A lone phenylalanine was the only aromatic residue in a largely helical site on the target, bifunctional 4-hydroxy-2-oxoglutarate aldolase/2-dehydro-3-deoxy-phosphogluconate aldolase. Variants of an 88-residue minibinder were ranked against this site, each made from and compared with the best design so far, termed the current lead. All structures and binding outcomes described here were computed rather than measured.

Target sequence: MRSIERVFPTGVCGVMRTDNADAAFQACLAAIEGGVGTIEITTTVPSWYEIIRGLIGTTLGKVPVGVGTVWDPGAVSDAKEAGADFVVTPVVLPEVAEACRKEDLLCVLGALSPTEIYHARLAGAHLVKVFPVAPVGGPDYIRSLQGPMGGVPLWASGGVEIDQIAAYLRLGVKAVGLTGALFPQDALMRRDMDSIRERATRAAQAAATVVAGAAGAAGAG

Starting binder sequence: GEEEFVENVLEALEKAMKESGKYSHVSVLLELIKLAKEKGVDEYPDEFQERLAKEFAKAYEEYYKKNNGKTNEETFKDFLDIFRERMK

Here is the predicted structure of the unmutated complex.
Amino acid sequence: MRSIERVFPTGVCGVMRTDNADAAFQACLAAIEGGVGTIEITTTVPSWYEIIRGLIGTTLGKVPVGVGTVWDPGAVSDAKEAGADFVVTPVVLPEVAEACRKEDLLCVLGALSPTEIYHARLAGAHLVKVFPVAPVGGPDYIRSLQGPMGGVPLWASGGVEIDQIAAYLRLGVKAVGLTGALFPQDALMRRDMDSIRERATRAAQAAATVVAGAAGAAGAG
Amino acid sequence: GEEEFVENVLEALEKAMKESGKYSHVSVLLELIKLAKEKGVDEYPDEFQERLAKEFAKAYEEYYKKNNGKTNEETFKDFLDIFRERMK
Repeated sequence: MRSIERVFPTGVCGVMRTDNADAAFQACLAAIEGGVGTIEITTTVPSWYEIIRGLIGTTLGKVPVGVGTVWDPGAVSDAKEAGADFVVTPVVLPEVAEACRKEDLLCVLGALSPTEIYHARLAGAHLVKVFPVAPVGGPDYIRSLQGPMGGVPLWASGGVEIDQIAAYLRLGVKAVGLTGALFPQDALMRRDMDSIRERATRAAQAAATVVAGAAGAAGAG
Repeated sequence: GEEEFVENVLEALEKAMKESGKYSHVSVLLELIKLAKEKGVDEYPDEFQERLAKEFAKAYEEYYKKNNGKTNEETFKDFLDIFRERMK
């Protein structure tokens, strides 16, 4: 199992959800070229298994890739076979967490409330994807969780904008997930890879301003 | 050397894609990876392998745009020509 820091080296994860396999693959490559350091492909994307293999092949395994929207443990075996580094669920699913443990994959369980975050950790999550953050207050919601949930590795996702990345990372989340902010539907439809590449560069630059400071502040030593 | 290696892989790729009939970006890439391994790409420096992967992605994007998304047997020579040129 790769460490959280190796799977999320920049703190930015591009989350790809679309119904066209070529658009998905091309957009993920553009995001990587722009500097996004991690990609999650949801199981709702056609040919997600082949896309993961293609991204790994293209990047020579240097960019971590994961599978999202995983509802059942069968997909964990497929994710391992494709070469995925991590699995993400939309909700707390102990049976998926157990499969991740058996396959030696990093397990990210989706949760929102403190109770759900607690149960995700009990189920064996290495990282808890707090989703969706924007409707519940964005960075302020994450700040509120840190008192009672201090020490739980968190990922913030759901309505995150590029100009919010630094705010989330300063609060100590291990990653932020970008969907529409990185992969706007209209850019995907037009195959406007230059726009996606530019958005990825802005996201990577925002994260870079914090990652060096965050390493010092965390005292992880 | 490297130029001859690329040409050998591309000749095999054209034949393989004609047989499969699958011209999507991922389908072409996975076949390229398979053929490159069969022809000994692992004997080349990591820098060459990285360049091969990067130029493939750019060549396919250019091919896709040039043909307005028509990726099939009739247009595939354009991809081969673009990739060949980018690897020079």

In the starting model, binder helix 2 lay against target F25 and its surroundings, while helix 3 ran from target L60 and K62 toward R191 and R197.

## Trial 1: D46E+A53Y

The D46E+A53Y variant, modelled in complex with the target, was seemingly a much stronger binder. In binder helix 3, D46 had only grazed target L60, whereas the longer glutamate rested against it and formed a salt bridge with target K62. Binder Y53 kept the alanine's contact with target T58 and also reached L60. Greater reach probably helped, although neither substitution was tested alone. Both were carried forward.

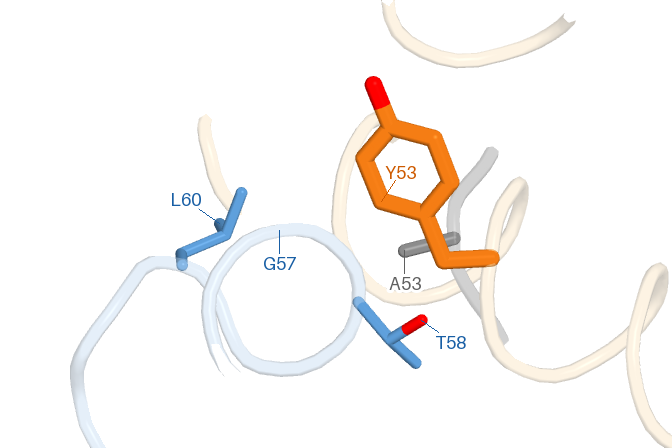
A53Y is shown with target G57, T58 and L60, with the old side chain in gray, the new one in orange and target residues in blue. The close-ups each come from a single predicted structure, whose polar contacts are dashed; the discussion ignores those that don't recur across predictions.

## Trial 2: A57S

Were the binder to take on A57S, the predicted result would be essentially no change in binding. Alanine and serine at this helix 3 position both made only glancing contact with target L29, and the added hydroxyl found no partner on the target. The current lead kept A57.

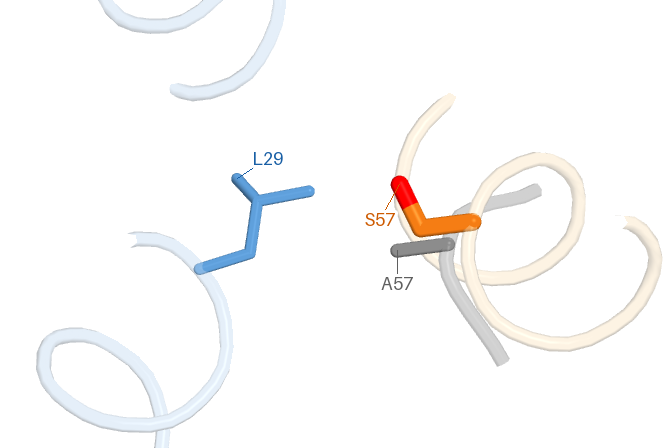
A57S is shown beside target L29.

## Trial 3: V26T+L29Y

If the binder took on V26T+L29Y, its engagement with the target was expected to be greatly impaired. In helix 2, V26 had nestled against target F25, E50 and I51; threonine gave up that packing and added a hydrogen bond to target D22. Tyrosine at binder position 29 kept target F25, exchanged G54 for target L29 and T58, and hydrogen-bonded to T58. Binder H25 also lost a hydrogen bond to target Q26. Lost nonpolar packing, the bulky ring or both may have been responsible. Neither substitution was kept.

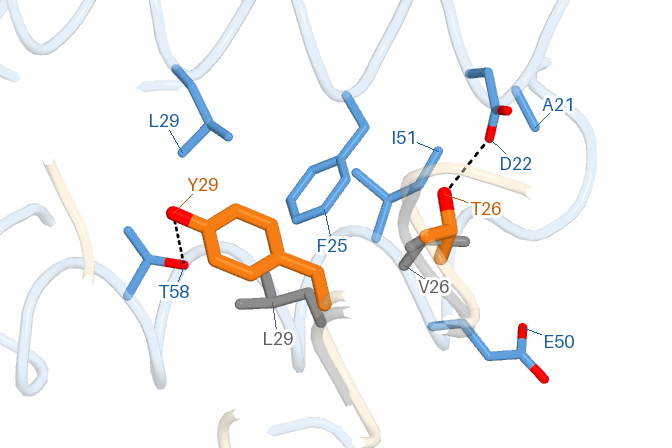
V26T+L29Y is shown with target A21, D22, F25, L29, E50, I51 and T58.

## Trial 4: E50L

The computed outcome of E50L for engagement of the target was an improvement. Binder E50, in helix 3, had touched target L60 and formed a salt bridge with K62. Leucine surrendered the bridge but lay against both target T59 and L60, and binder L29 gained contact with target T58. Nonpolar packing was apparently worth more here than the charge pair, perhaps because binder E46 already partnered target K62. E50L joined the current lead.

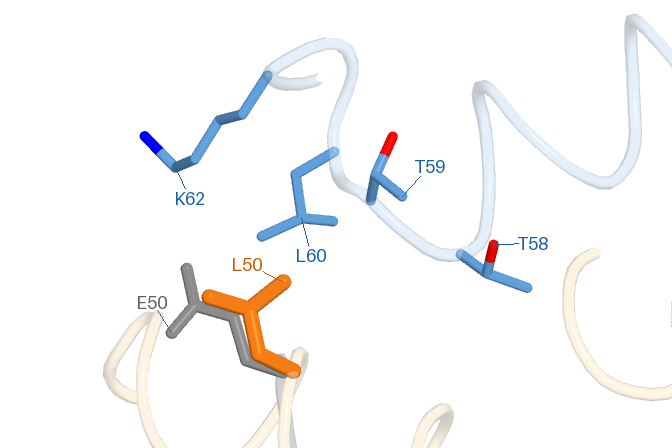
E50L is shown with target T58, T59, L60 and K62.

## Trial 5: Q49S+Y53L

Modelled with the target, the Q49S+Y53L variant appeared to be a much weaker binder. In helix 3, Q49 had leaned on target L60, while the shorter serine made no consistent contact. Y53 now touched only target T58, and leucine reached both T58 and L60. Elsewhere, however, binder V26 lost its backbone hydrogen bond to target D22, and binder L29 and L50 lost target T58 and T59, respectively. The smaller pair may have seated the binder less well, though their effects could not be separated. Both were discarded.

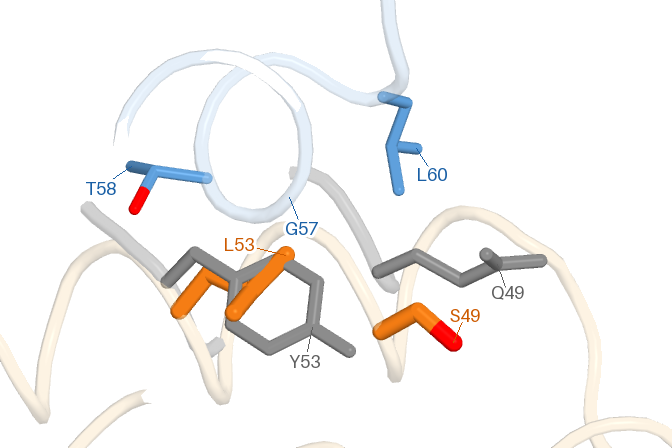
Q49S+Y53L is shown with target G57, T58 and L60.

## Trial 6: L29M

Were the binder to adopt L29M, the expected result would be an improvement in binding. The helix 2 leucine had contacted target F25, G54 and T58. Methionine retained only F25 and T58, while binder K58 gained packing against target E33. An unbranched, flexible side chain may have fitted this space more comfortably, although the contacts alone did not establish why. The substitution was carried forward.

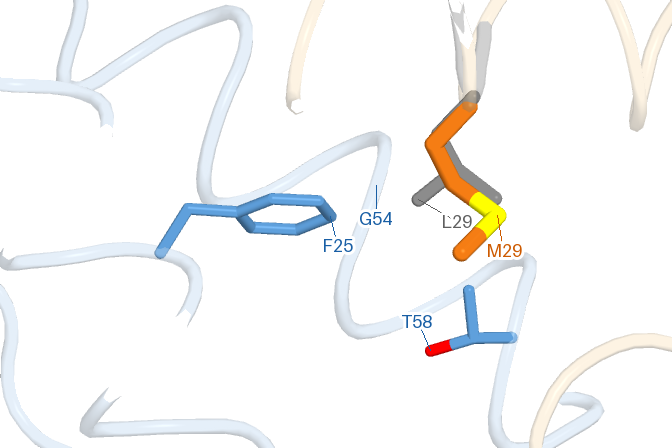
L29M is shown with target F25, G54 and T58.

## Trial 7: K58Y

If the binder took on K58Y, its engagement was predicted to be preserved. K58, in helix 3, had packed and formed a salt bridge with target E33, but also lay near the like charge of target R197. Tyrosine left E33 to rest against R197 and hydrogen-bond to it, apparently an even exchange. The current lead kept K58.

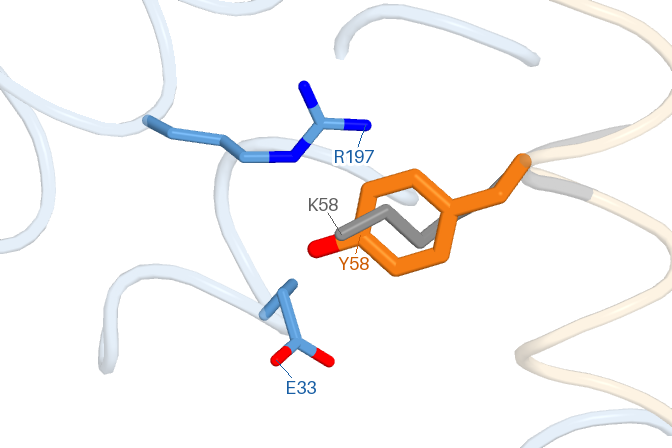
K58Y is shown with target E33 and R197.

## Trial 8: L30V+K58E

The predicted outcome of L30V+K58E for engagement of the target was a loss. In helix 2, L30 had reached target E50 and R53, whereas the shorter valine reached only E50. At binder position 58, glutamate replaced the salt bridge to target E33 with a close approach of two negative charges. Either change could have outweighed the new contacts of binder V26 and I33 with target D22 and G54, respectively. The pair was dropped.

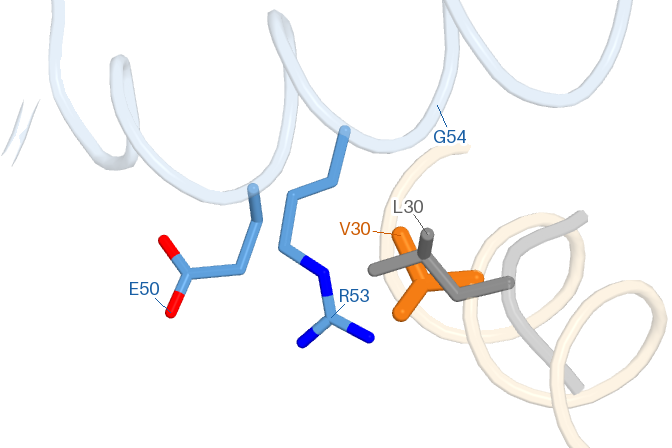
L30V is shown with target E50, R53 and G54.

## Trial 9: E61K

The modelled E61K variant was seemingly a weaker binder. E61, in helix 3, had lain against target M193 and paired with R197, while sitting near the negative D194. Lysine reversed this arrangement, pairing with D194, approaching the positive R197 and leaving M193. Binder K54 and K58 also lost packing against target E33, and K54 lost its salt bridge there. Another positive charge may have unsettled this lysine-bearing stretch of helix. E61 was retained.

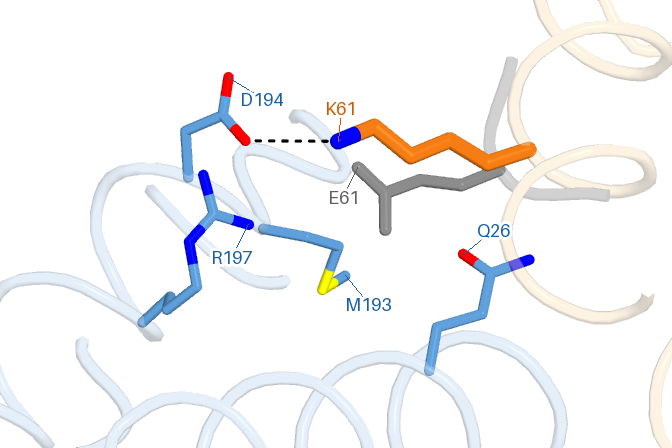
E61K is shown with target Q26, M193, D194 and R197.

## Trial 10: H25F

Were the binder to take on H25F, the computed result would be improved binding. Phenylalanine at this helix 2 position preserved the histidine's backbone hydrogen bond to target D22 and its packing against target D22, F25 and Q26, and added target L29. Neighbouring contacts shifted: binder V26 traded target E50 and I51 for A21, binder I33 gained target G54 and T58, and binder L30 lost target R53. The more hydrophobic ring probably suited the nonpolar patch at target F25 and L29. H25F entered the current lead.

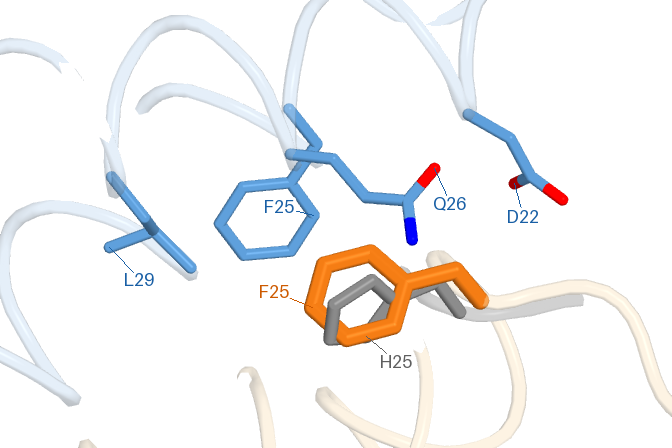
H25F is shown with target D22, F25, Q26 and L29.

## Trial 11: E46Q

With E46Q, the binder's engagement was expected to be maintained. Glutamine still lay against target L60 and replaced the salt bridge to K62 with a hydrogen bond, while binder L50 gained contact with that lysine. A polar side chain of this length therefore seemed sufficient without a charge. The current lead kept E46.

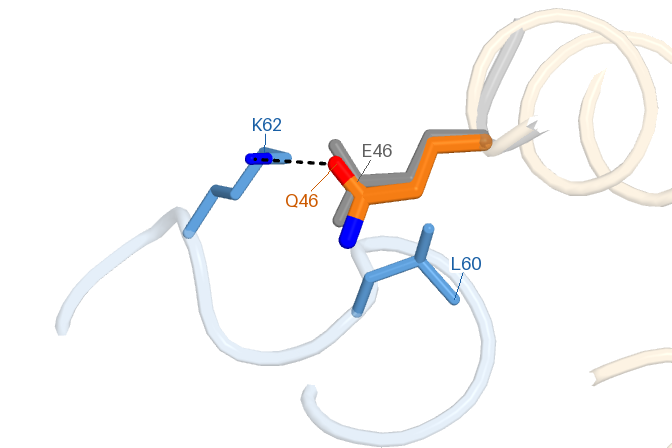
E46Q is shown with target L60 and K62.

## Trial 12: E61S

The computed outcome of E61S for engagement was no appreciable change. Serine lost the contacts with target M193 and R197, but escaped the like charge of D194 and hydrogen-bonded to target Q26. Binder K58 lost its packing against target E33. The glutamate's salt bridge thus appeared dispensable, suggesting that its removal alone did not explain E61K. Serine was not adopted.

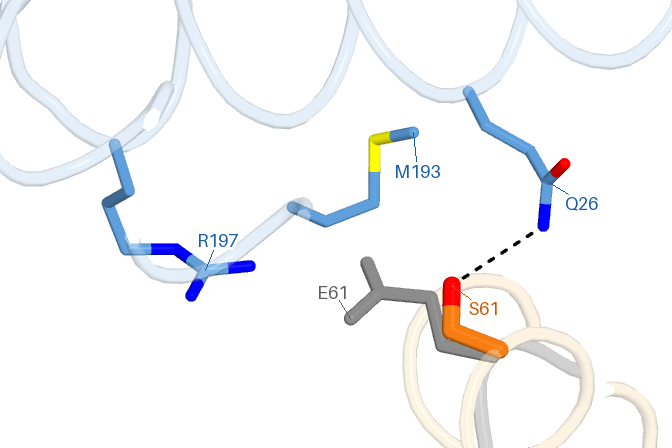
E61S is shown with target Q26, M193 and R197.

## Trial 13: K58R

The K58R variant, modelled in the complex, was seemingly no different as a binder. Like lysine, arginine formed a salt bridge with target E33 and lay against the positive R197, although it no longer packed against E33. The similar balance of charges probably accounted for the result, and K58 remained.

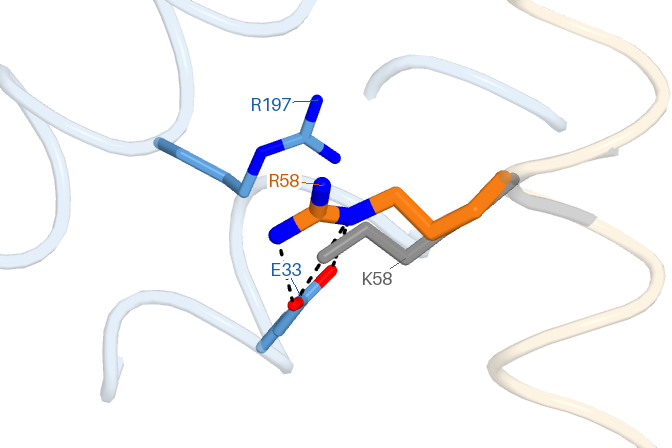
K58R is shown with target E33 and R197.

## Trial 14: Y53F

Were the binder to adopt Y53F, predicted binding would stay about the same. Both rings rested on target T58, and binder V26 gained packing against target D22. The tyrosine hydroxyl seemed to contribute little. The current lead kept Y53.

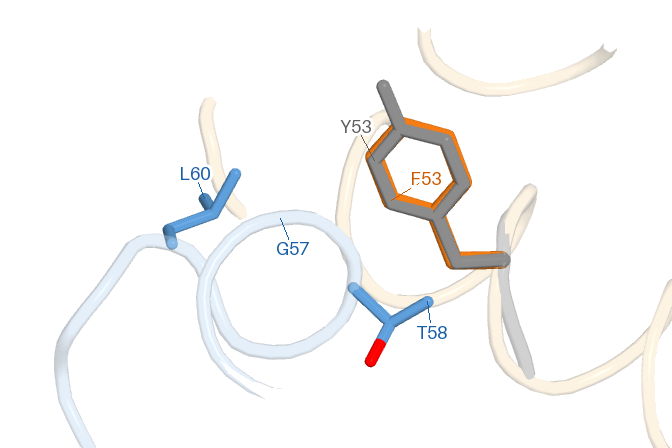
Y53F is shown with target G57, T58 and L60.

## Trial 15: S24A

If the binder took on S24A, its engagement was predicted to be preserved. This loop residue, just before helix 2, merely brushed target D22 with or without its hydroxyl. Binder V26 again gained packing against D22 without evident benefit. The substitution was not retained.

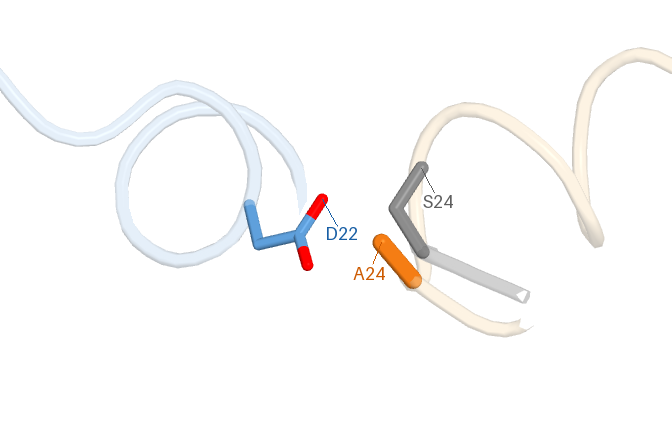
S24A is shown beside target D22.

## Trial 16: M29Q

The expected outcome of M29Q for engagement of the target was little or no change. Glutamine stayed against target F25 and hydrogen-bonded to T58, where methionine had packed. Binder L30 and Y53 regained target R53 and L60, respectively, while binder I33 lost target G54 and T58. Because both side chains are slender and flexible, shape may have mattered more here than hydrophobicity. M29 was kept.

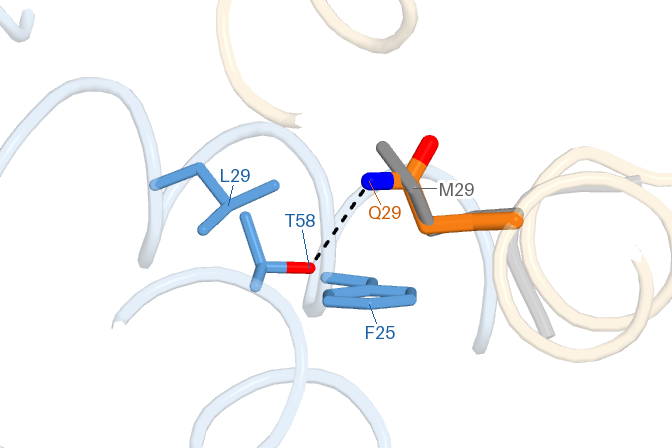
M29Q is shown with target F25, L29 and T58.

## Trial 17: A57Y

Modelled with the target, the A57Y variant seemed neither a stronger nor a weaker binder. Where alanine had scarcely reached target L29, tyrosine lay against it and T58. Binder V26 gained packing against target D22 and binder K65 a salt bridge to target D194, but binder I33 lost target T58. The contacts did not explain why these additions brought no net gain. A57 remained.

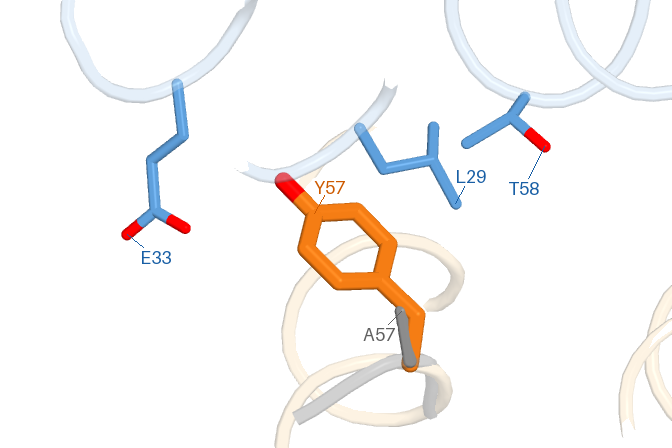
A57Y is shown with target L29, E33 and T58.

## Trial 18: E61Q

Were the binder to take on E61Q, the computed result would be no real change in binding. Glutamine kept target M193, shed both the attraction to R197 and the repulsion from D194, and hydrogen-bonded to the backbone of target R191. Binder A57 gained a backbone hydrogen bond to target Q26, while binder K58 lost packing against target E33. These changes apparently balanced, and the current lead kept E61.

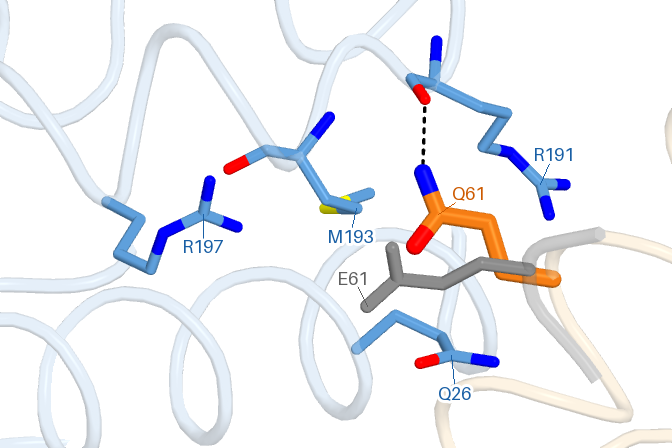
E61Q is shown with target Q26, R191, M193 and R197.

## The resulting design and the target's preferences

The best design overall carried H25F+L29M+D46E+E50L+A53Y. It was predicted to bind far better than the starting design, and its interface was modelled with confidence.

Final binder sequence: GEEEFVENVLEALEKAMKESGKYSFVSVMLELIKLAKEKGVDEYPEEFQLRLYKEFAKAYEEYYKKNNGKTNEETFKDFLDIFRERMK

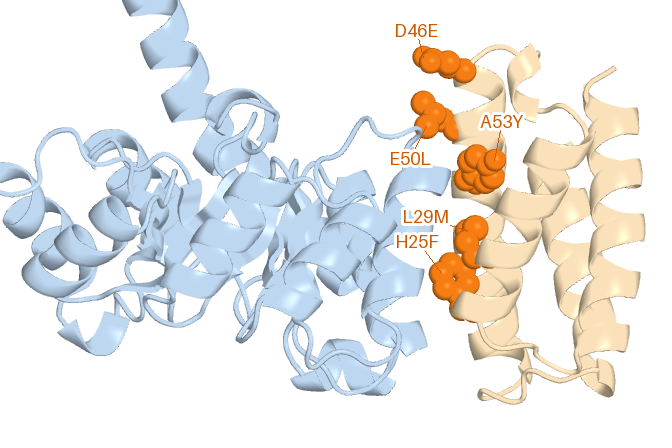
The whole final complex is shown with the target in pale blue, the binder in pale orange and side chains that differ from the start as orange spheres.

The predictions favored a largely nonpolar face on binder helix 2, covering target F25 and the stretch from G54 to T58. Binder position 25 preferred phenylalanine to histidine, and position 29 suited a slender, flexible side chain, either methionine or glutamine. Binder V26, L30 and I33 completed this face.

On helix 3, the predictions favored side chains that reached target T58, T59, L60 and K62: glutamate or glutamine at binder position 46, leucine at 50, and Q49 together with tyrosine or phenylalanine at 53. The charged end of the interface, where binder K54 met target E33 and binder Y64 met target R191, was more permissive. Binder position 58 accepted lysine, arginine or tyrosine, and 61 accepted glutamate, glutamine or serine. Positions 24 and 57 were indifferent to the substitutions tried.

The predictions argued against lysine at binder position 61, against L30V+K58E and, most strongly, against V26T+L29Y and Q49S+Y53L, with each pair judged only as a whole.